Substitutions in a nanobody against an mRNA interferase

The target was an mRNA interferase from Bacteroidota.

Target sequence: MVKQYDVYWVDLNPTIGAEMQKIRPCVIVSPKELNIHLDTVIIIPITSAIHGYPYRVGCQLMDRDGEIATDQIRTIDKRRLKSRIATLTTDEIAKLQDILHQMFCE

Starting nanobody, numbered sequentially along the chain: QVQLVESGGGLVQAGGSLRLSCTASGRTSGIDAMAWFRQAPGKEREFLATVDVESDSTYYMDSVKGRFTISRDKGKNTVYLQMDSLKPEDTAVYYCTAGIEDDFIFDYWGQGTQVTVSS

This is the structural model for those sequences.
Amino acid sequence: MVKQYDVYWVDLNPTIGAEMQKIRPCVIVSPKELNIHLDTVIIIPITSAIHGYPYRVGCQLMDRDGEIATDQIRTIDKRRLKSRIATLTTDEIAKLQDILHQMFCE
Amino acid sequence: QVQLVESGGGLVQAGGSLRLSCTASGRTSGIDAMAWFRQAPGKEREFLATVDVESDSTYYMDSVKGRFTISRDKGKNTVYLQMDSLKPEDTAVYYCTAGIEDDFIFDYWGQGTQVTVSS
């Protein structure tokens, strides 16, 4: 059901009910094998506030320019996932994979 | 602060149409985007459509594309959702939302308006 490189609305609030308004898009980066078996997923938030910081990856979301904030990578419970928005393009996935490799393997 | 007030919900027969309105008040000059979400009983809130305040460009989820139209009245700080060809699965509470300083984050939410589509 939850697929790698799909973008979801995610409730990132630490408190329940009081801050429902802080729902933001996040891309799923955990692989299929983990997504099927675990109650958690690994996500990276996406913002329209383009700063061009190192290791951030440009994308398109809802026909707007976005920035995948790779420095904000985290694990969340699947219950924080709301609805799916989109899937990253092949080019966006390739750029993201390259950047994640640079961050963690070089 | 921004306050959002929805109106136009109600009971409608399948195949019918309904138009929702949402008026923003308060400190509205910073609003970057407005959007509609809905929540059916027992389901998660579902994003439907958004309109960018500066360009008036729109985006729709596939589930409503071609049936729903989001639009805006610039002079009134009002966003609309025209809903055509309604189906029973469109039954939900519909929420108007507004985002400040980020097109992807909707910080302000209305209380919602009920739409019920009967078969």
């Amino acid at each position: 059901m939850v697929k790698q490189y799909d973008v979801y609305w995610v409730d990132l609030n630490p408190t329940i009910g009081a801050e429902m308004q802080k729902i933001r898009p996040c891309v799923i980066v955990s692989p299929k094998e983990l997504n099927i078996h675990l109650d958690t997923v690994i996500i990276i938030p996406i913002t329209s506030a383009i700063h061009g910081y190192p290791y951030r990856v440009g994308c398109q979301l809802m026909d707007r320019d976005g920035e995948i904030a790779t420095d904000q990578i985290r694990t969340i419970d699947k219950r924080r996932l709301k609805s799916r928005i989109a899937t990253l393009t092949t080019d966006e996935i390739a750029k993201l994979q390259d950047i994640l490799h640079q961050m963690f393997c070089e | 602060q921004v306050q959002l007030v929805e109106s136009g919900g109600g009971l409608v027969q399948a195949g019918g149409s309904l138009r929702l309105s949402c008026t923003a008040s308060g400190r509205t000059s910073g609003i970057d985007a407005m959007a509609w979400f809905r929540q059916a009983p027992g389901k998660e809130r579902e994003f439907l459509a958004t309109v960018d305040v500066e360009s008036d460009s729109t985006y729709y989820m596939d589930s409503v594309k071609g049936r729903f139209t989001i639009s805006r009245d610039k002079g009134k700080n009002t966003v609309y959702l025209q809903m055509d060809s309604l189906k029973p699965e469109d039954t939900a509470v519909y929420y108007c939302t507004a985002g400040i300083e980020d097109d992807f984050i909707f910080d302000y939410w209305g209380q919602g308006t009920q739409v019920t589509v009967s078969s």

All the structures and effects described here came from computational prediction rather than measurement, and real binding may differ.

Trial 1. When Phe104Trp was introduced into the starting nanobody, our first reference, predicted binding held steady. This CDR3 phenylalanine lay against the target's Pro25, Ile46, Thr47, Ser48, Leu61, Met62, Arg64 and Gly66, and the larger tryptophan reached the same residues. Nearby, binder Phe106 gained a backbone hydrogen bond with target Ile23, and binder Asp107 a salt bridge with target Lys22. Neither brought a net benefit, and the reference stayed.

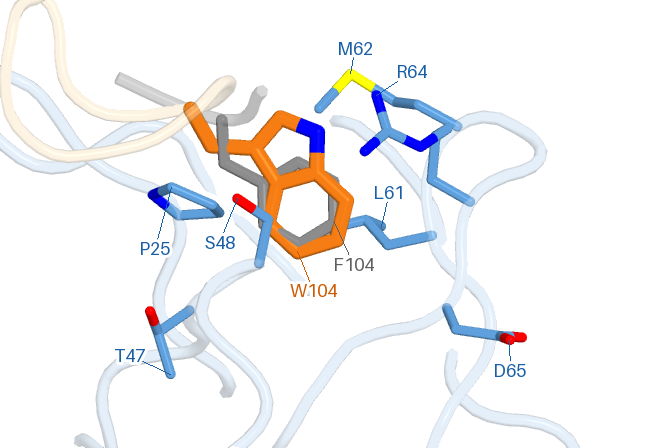
Phe104Trp is shown beside target Pro25, Leu61, Met62 and Arg64, with the old side chain gray, the new one orange and target residues blue. In every panel, a dashed line is a polar contact in that particular model; a bond that most other predictions lack is treated as absent in the text.

Trial 2. Following Thr50Ile, Ser57Arg and Phe104Leu, the modelled complex was about equally stable. In CDR2, Ile50 only grazed the target, while Arg57 traded the serine's hydrogen bond to target Arg64 for one to the backbone of target Asp63. Leu104 kept only target Pro25 from the phenylalanine's broad patch. Perhaps the new CDR2 contact compensated, or perhaps that packing was partly dispensable. We kept the reference.

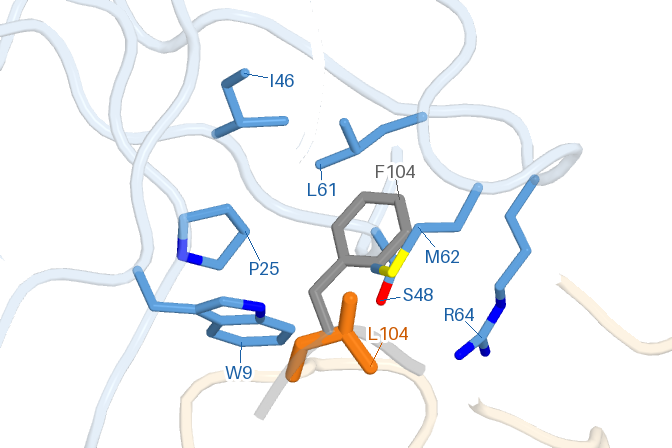
Phe104Leu is shown with target Pro25, Ile46, Leu61 and Met62.

Trial 3. Carrying Asp52Asn and Phe104Gln, the binder formed a predicted interaction that roughly matched the reference's. Removing the charge at CDR2 position 52 cost a salt bridge with target Arg64. Gln104 covered less of the target than phenylalanine, but its amide hydrogen-bonded to the backbone of target Leu61. So this site could apparently accommodate a polar group with a partner. Neither substitution was retained.

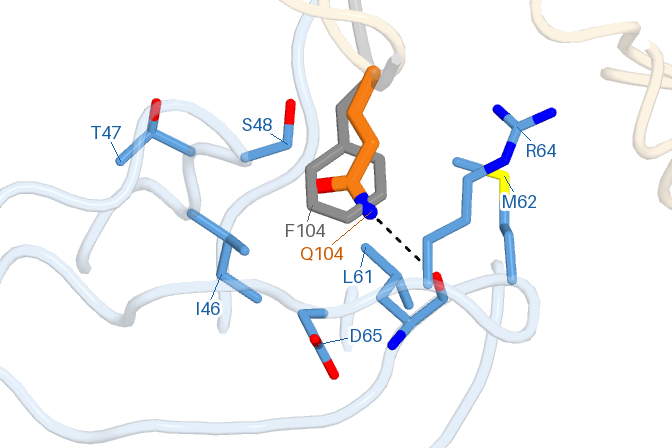
Phe104Gln is shown with target Ser48, Leu61, Met62 and Arg64.

Trial 4. Scoring Thr58Asn, Tyr59Lys and Tyr108Leu suggested far poorer binding, and the variant was dropped. It had no reliable placement on the target, leaving only the old contacts to guide us. Binder Thr58 and Tyr108 had been marginal, whereas Tyr59 in CDR2 had rested on target Met62 and Asp63. Exchanging that ring for a flexible, charged chain was a plausible cause, though not an isolated one.

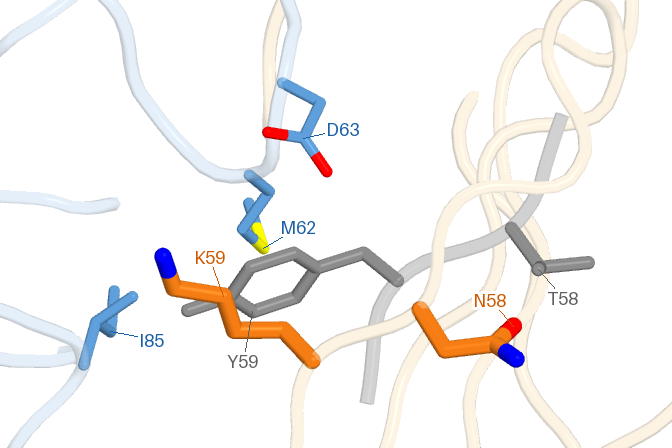
Tyr59Lys and Thr58Asn are shown with target Met62, Asp63 and Ile85.

Trial 5. When Phe104Ile and Phe106Ser were introduced into the reference, predicted binding declined sharply. No dependable arrangement of the complex emerged. The pair removed both the ring beside target Pro25 and Leu61 and the CDR3 ring resting on target Trp9. Since position 104 had accepted other nonaromatic residues, suspicion fell more on the small, polar Ser106. Both were discarded.

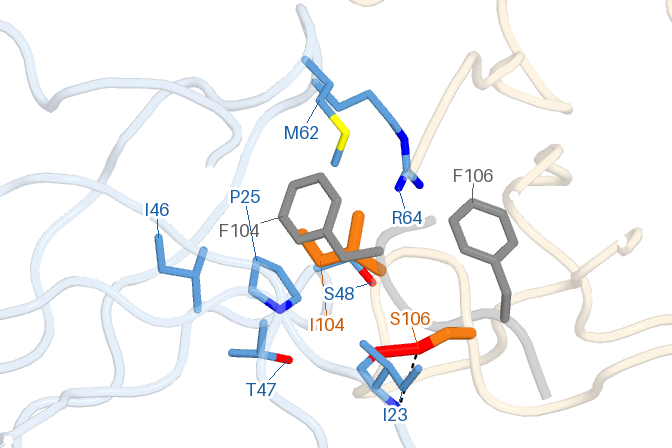
Phe104Ile and Phe106Ser are shown with target Ile23, Pro25, Ile46 and Met62.

Trial 6. Following Ser55Lys, Tyr59Ala and Phe106Asp, the complex was predicted to be much less stable, with its geometry uncertain. Ser55 in CDR2 had no consistent target contact to lose. Alanine, however, removed the ring that covered target Met62, and aspartate put a charge where a hydrophobic group had met target Trp9. Either could have accounted for the decline. The reference stood.

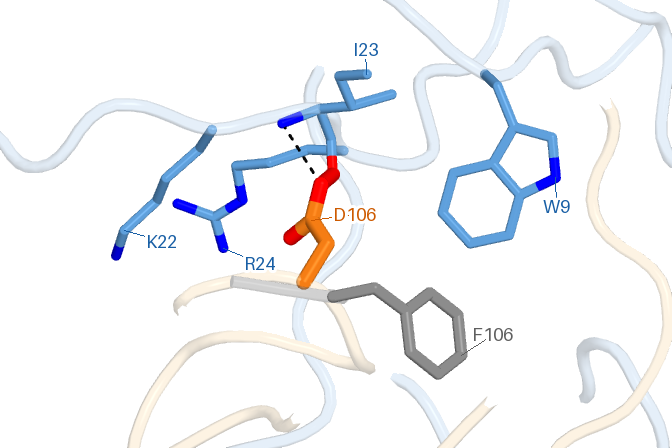
Phe106Asp is shown with target Trp9, Lys22, Ile23 and Arg24.

Trial 7. Carrying Asp107Ser, the binder was expected to hold the target about as well as the reference did. This CDR3 aspartate had only brushed target Gln21, and serine lightly touched target Met20, Gln21 and Lys22. Binder Phe106 and Trp109 gained hydrogen bonds to the target backbone at Ile23 and Gln21, respectively. The charge at 107 seemed unnecessary, but serine offered no advantage and was not kept.

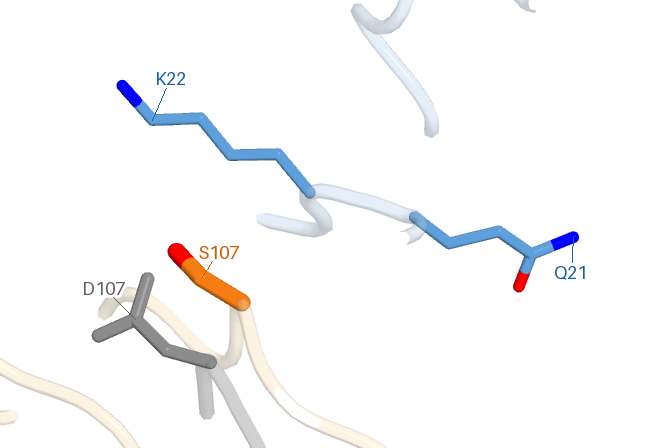
Asp107Ser is shown with target Gln21 and Lys22.

Trial 8. Scoring Phe104Met, Ile105Arg and Phe106Val suggested much weaker binding, without a trustworthy structure of the complex. Ile105 in CDR3 had leaned on target Arg24, so arginine may have brought like charges together. Valine remained hydrophobic but was perhaps too short to cover target Trp9. With the ring at 104 also gone, we could not separate these effects, and the set was rejected.

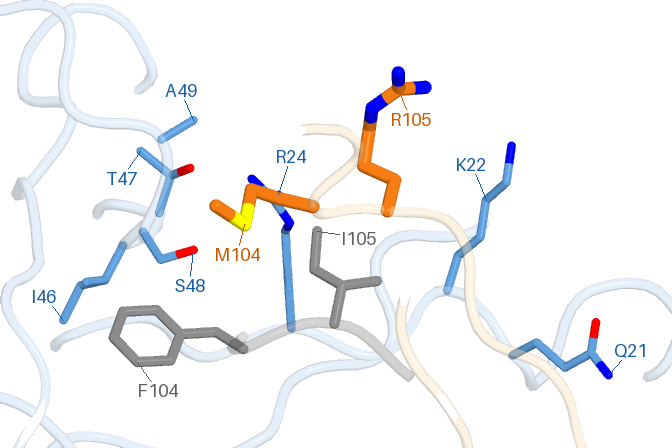
Phe104Met and Ile105Arg are overlaid on the reference's pose, with target Lys22, Arg24, Ile46 and Ser48.

Trial 9. When Phe106Trp was introduced into the reference, predicted binding declined. The new ring still lay against target Trp9, and binder Asp107 even gained a salt bridge with target Lys22. The contacts therefore did not explain the loss, although tryptophan may simply have been too bulky here. Phenylalanine stayed.

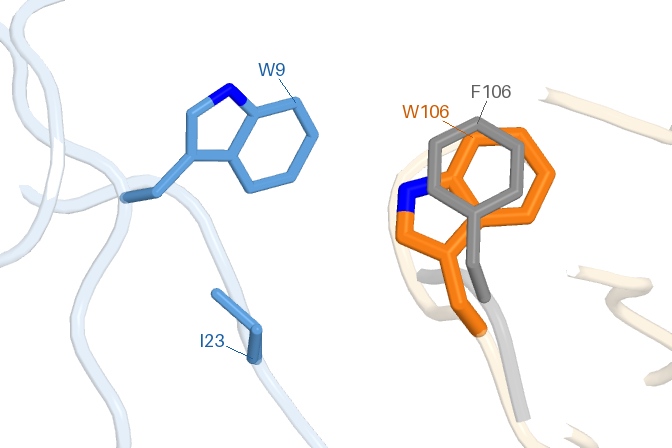
Phe106Trp is shown with target Trp9 and Ile23.

Trial 10. Following Asp52Glu, Tyr59Val and Tyr108Thr, the modelled complex was far less stable, and the binder could not be placed with confidence. Glutamate preserved the charge that had paired with target Arg64, though on a longer chain, and binder Tyr108 had scarcely met target Gln21. Losing the Tyr59 ring from target Met62 was again a likely contributor. None of these went forward.

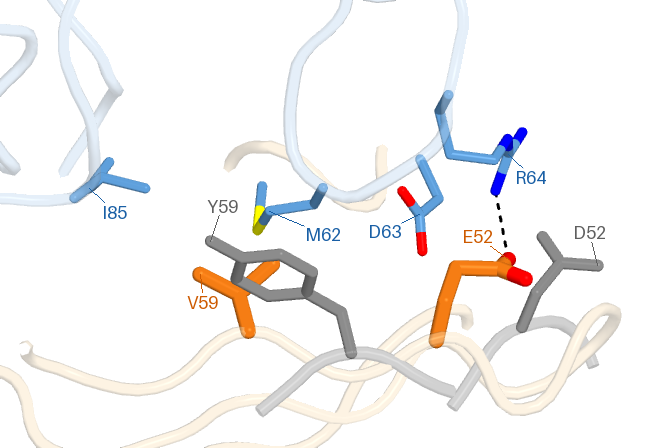
Tyr59Val and Asp52Glu are shown with target Met62, Asp63, Arg64 and Ile85.

Trial 11. Carrying Phe106Leu, the binder formed a predicted interaction stronger than the reference's. Leucine kept the packing on target Trp9, and its backbone hydrogen-bonded with that of target Ile23. That bond had also appeared in neutral trials, so it was probably not the whole explanation. Elsewhere, binder Phe47 packed against target Ile85 and binder Tyr59 bonded to that residue's backbone, while binder Glu44 lost its salt bridge with target Lys82. The less bulky hydrophobe may have let the nanobody sit better overall. This became the reference.

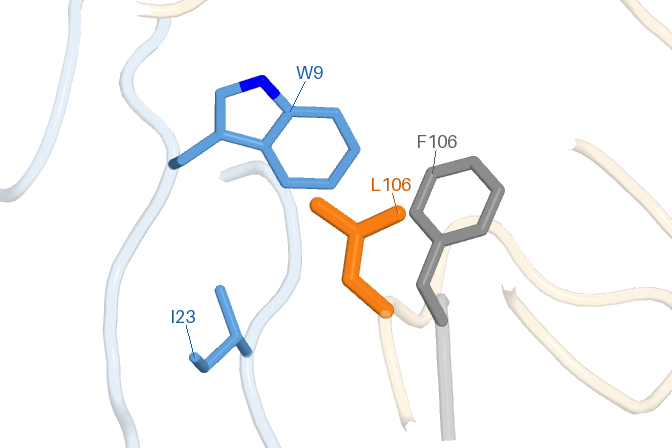
Phe106Leu is shown with target Trp9 and Ile23.

Trial 12. Scoring Phe104Trp, now alongside Leu106, suggested poorer binding. Tryptophan retained all the phenylalanine's contacts and also reached target Trp9, so no lost contact accounted for the result. The same substitution had been neutral alongside Phe106, which suggested that its effect depended on its neighbours. The reference kept Phe104.

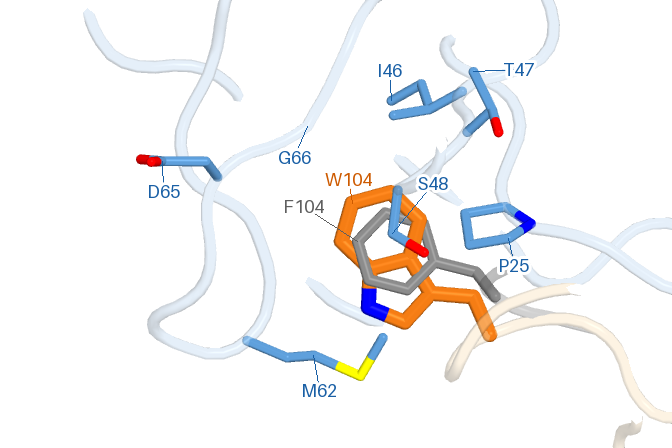
Phe104Trp is shown with target Pro25, Ile46, Ser48 and Met62.

Trial 13. When Asp32Glu, Thr50Leu and Asp103Ser were introduced into the reference, predicted binding was essentially unchanged. In this reference, Asp32 of CDR1 paired with target Arg64, and glutamate lost that bridge. In CDR3, Ser103 gave up the aspartate's links to target Arg24 and Thr47 but hydrogen-bonded to target Ser48. Meanwhile Leu50 extended its packing from target Met62 to Trp9, and binder Glu101 paired with target Lys22. Gains and losses may have cancelled, and we kept the reference.

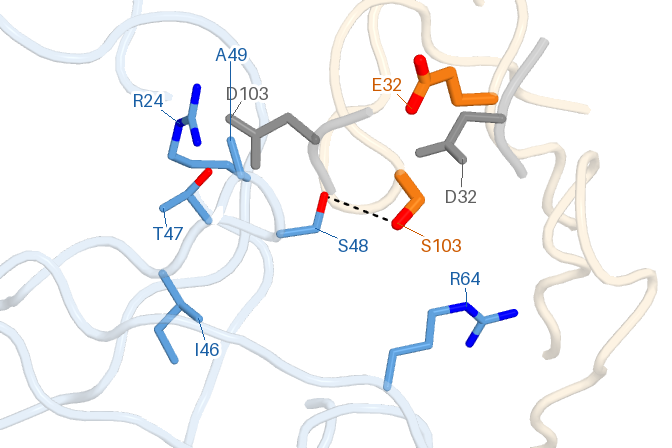
Asp103Ser and Asp32Glu are shown with target Arg24, Thr47, Ser48 and Arg64.

Trial 14. Following Thr58Lys, Ile105Tyr and Leu106Gln, the complex was expected to be much less stable, and no convincing pose was found. Binder Thr58 had been peripheral, but Ile105 had packed along target Lys22 and Arg24, where tyrosine may have fitted badly. Glutamine put a polar amide in place of the leucine tip that met target Trp9, another plausible penalty. The variant was set aside.

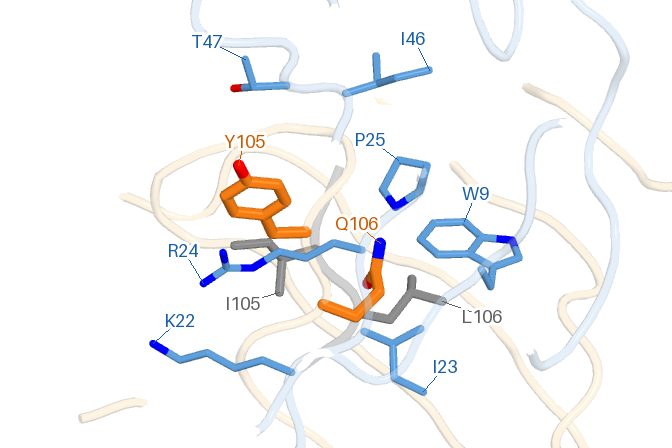
Ile105Tyr and Leu106Gln are shown with target Trp9, Lys22, Ile23 and Arg24.

Trial 15. Carrying Asp32Tyr, Thr50Tyr and Phe104Trp, the binder was predicted to engage the target more strongly than the reference. Tyr32 surrendered the salt bridge to target Arg64 and made no lasting contact. Tyr50 spanned target Trp9 and Met62, a good chemical match for an aromatic ring, while Trp104 covered the same patch as phenylalanine. Binder Leu106 added packing on target Ile23, and binder Glu101 paired with target Lys22. Trp104 alone had been unfavorable in this reference, so the gain presumably depended on one or both tyrosines. All three entered the new reference.

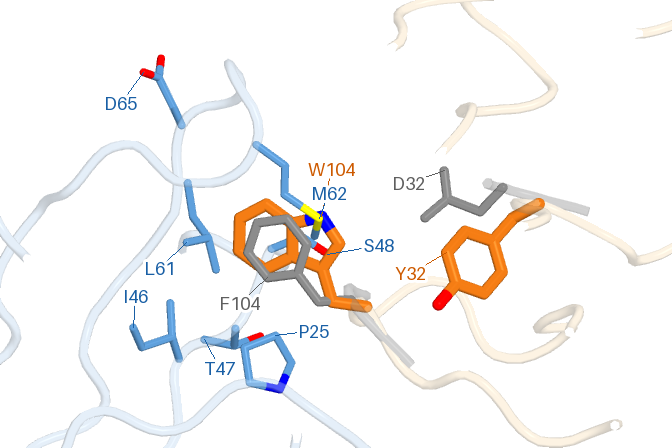
Phe104Trp and Asp32Tyr are shown with target Pro25, Ile46, Leu61 and Met62.

Trial 16. Scoring Tyr59Leu and Leu106Pro suggested far poorer binding, with no well-defined complex. Binder Tyr59 had packed on target Met62 and Ile85 and hydrogen-bonded to the Ile85 backbone, beyond the ability of a leucine side chain. Proline lacks a backbone amide hydrogen and restricts the chain, so it may have disrupted the pairing with target Ile23. Both were left behind.

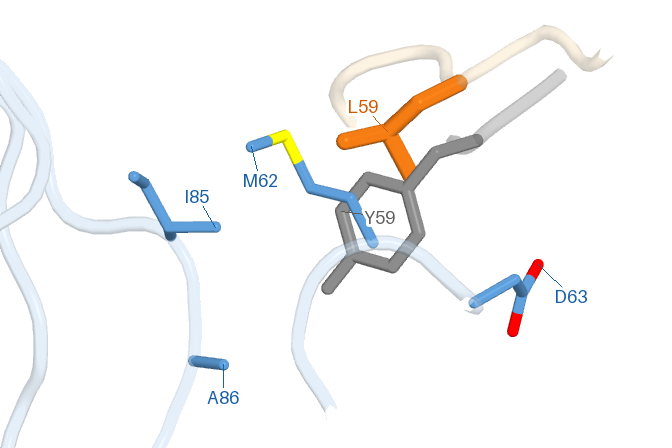
Tyr59Leu is shown with target Met62, Asp63, Ile85 and Ala86.

Trial 17. When Asp52Tyr and Asp107Gly were introduced into the reference, predicted binding improved. Tyr52 replaced the salt bridge to target Arg64 with packing against it, and hydrogen-bonded to the backbone of target Met62. Binder Ser55 and Ser57 gained hydrogen bonds to that arginine, perhaps making up for the lost charge. Gly107 gave up packing on target Lys22, while binder Tyr108 settled against target Met20. Binder Asp103 lost its links to target Arg24 and Thr47. The substitutions were adopted together, their separate contributions unknown.

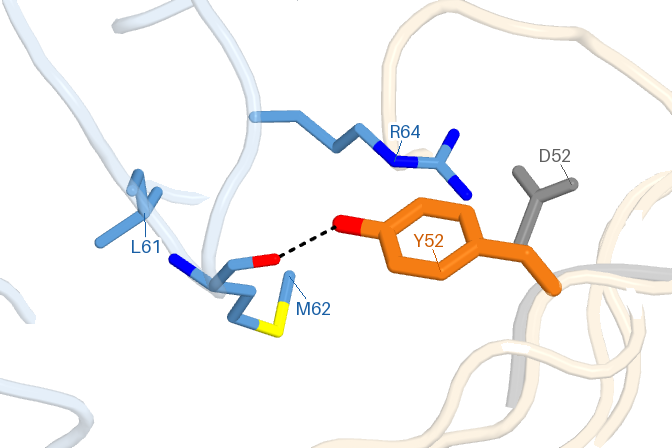
Asp52Tyr is shown with target Leu61, Met62 and Arg64.

That design was the best overall, carrying Asp32Tyr, Thr50Tyr, Asp52Tyr, Phe104Trp, Phe106Leu and Asp107Gly. Its interface was confidently modelled, and its predicted binding far exceeded that of the start.

Final sequence: QVQLVESGGGLVQAGGSLRLSCTASGRTSGIYAMAWFRQAPGKEREFLAYVYVESDSTYYMDSVKGRFTISRDKGKNTVYLQMDSLKPEDTAVYYCTAGIEDDWILGYWGQGTQVTVSS

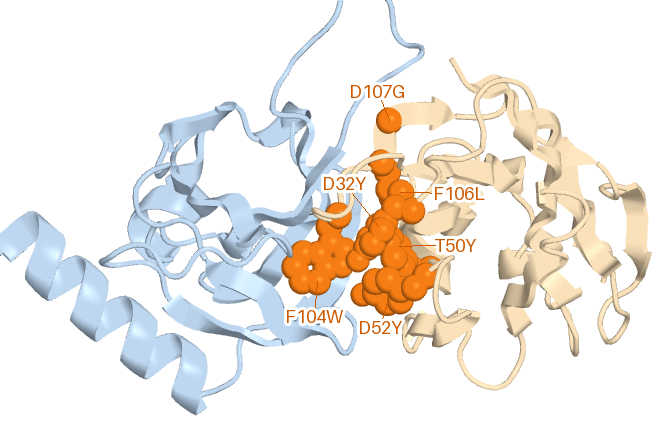
The final complex is shown with the target pale blue, the binder pale orange and the changed side chains as orange spheres.

So what did this target want? The predictions favored hydrophobic cover over its Trp9, Ile23, Met62 and Ile85, supplied by the binder's framework Phe37, Phe47, Met61 and Trp109, together with Tyr50, Tyr59 and Leu106. Position 106 gave the clearest lesson, with leucine preferred to phenylalanine and phenylalanine to tryptophan. Position 104, facing target Pro25, Ile46 and Leu61, was more permissive, and tryptophan appeared in an improved design only with accompanying changes. Around target Arg64, the best design used a tyrosine and serines rather than salt bridges, while its CDR3 backbone bonded to target Ile23 and Ser48.

The predictions argued against replacing binder Tyr59 or Ile105, and against short, polar, charged or proline residues at 106, although those warnings all came from combined substitutions. They favored well-fitted packing and backbone hydrogen bonds over simply adding bulk or charge pairs.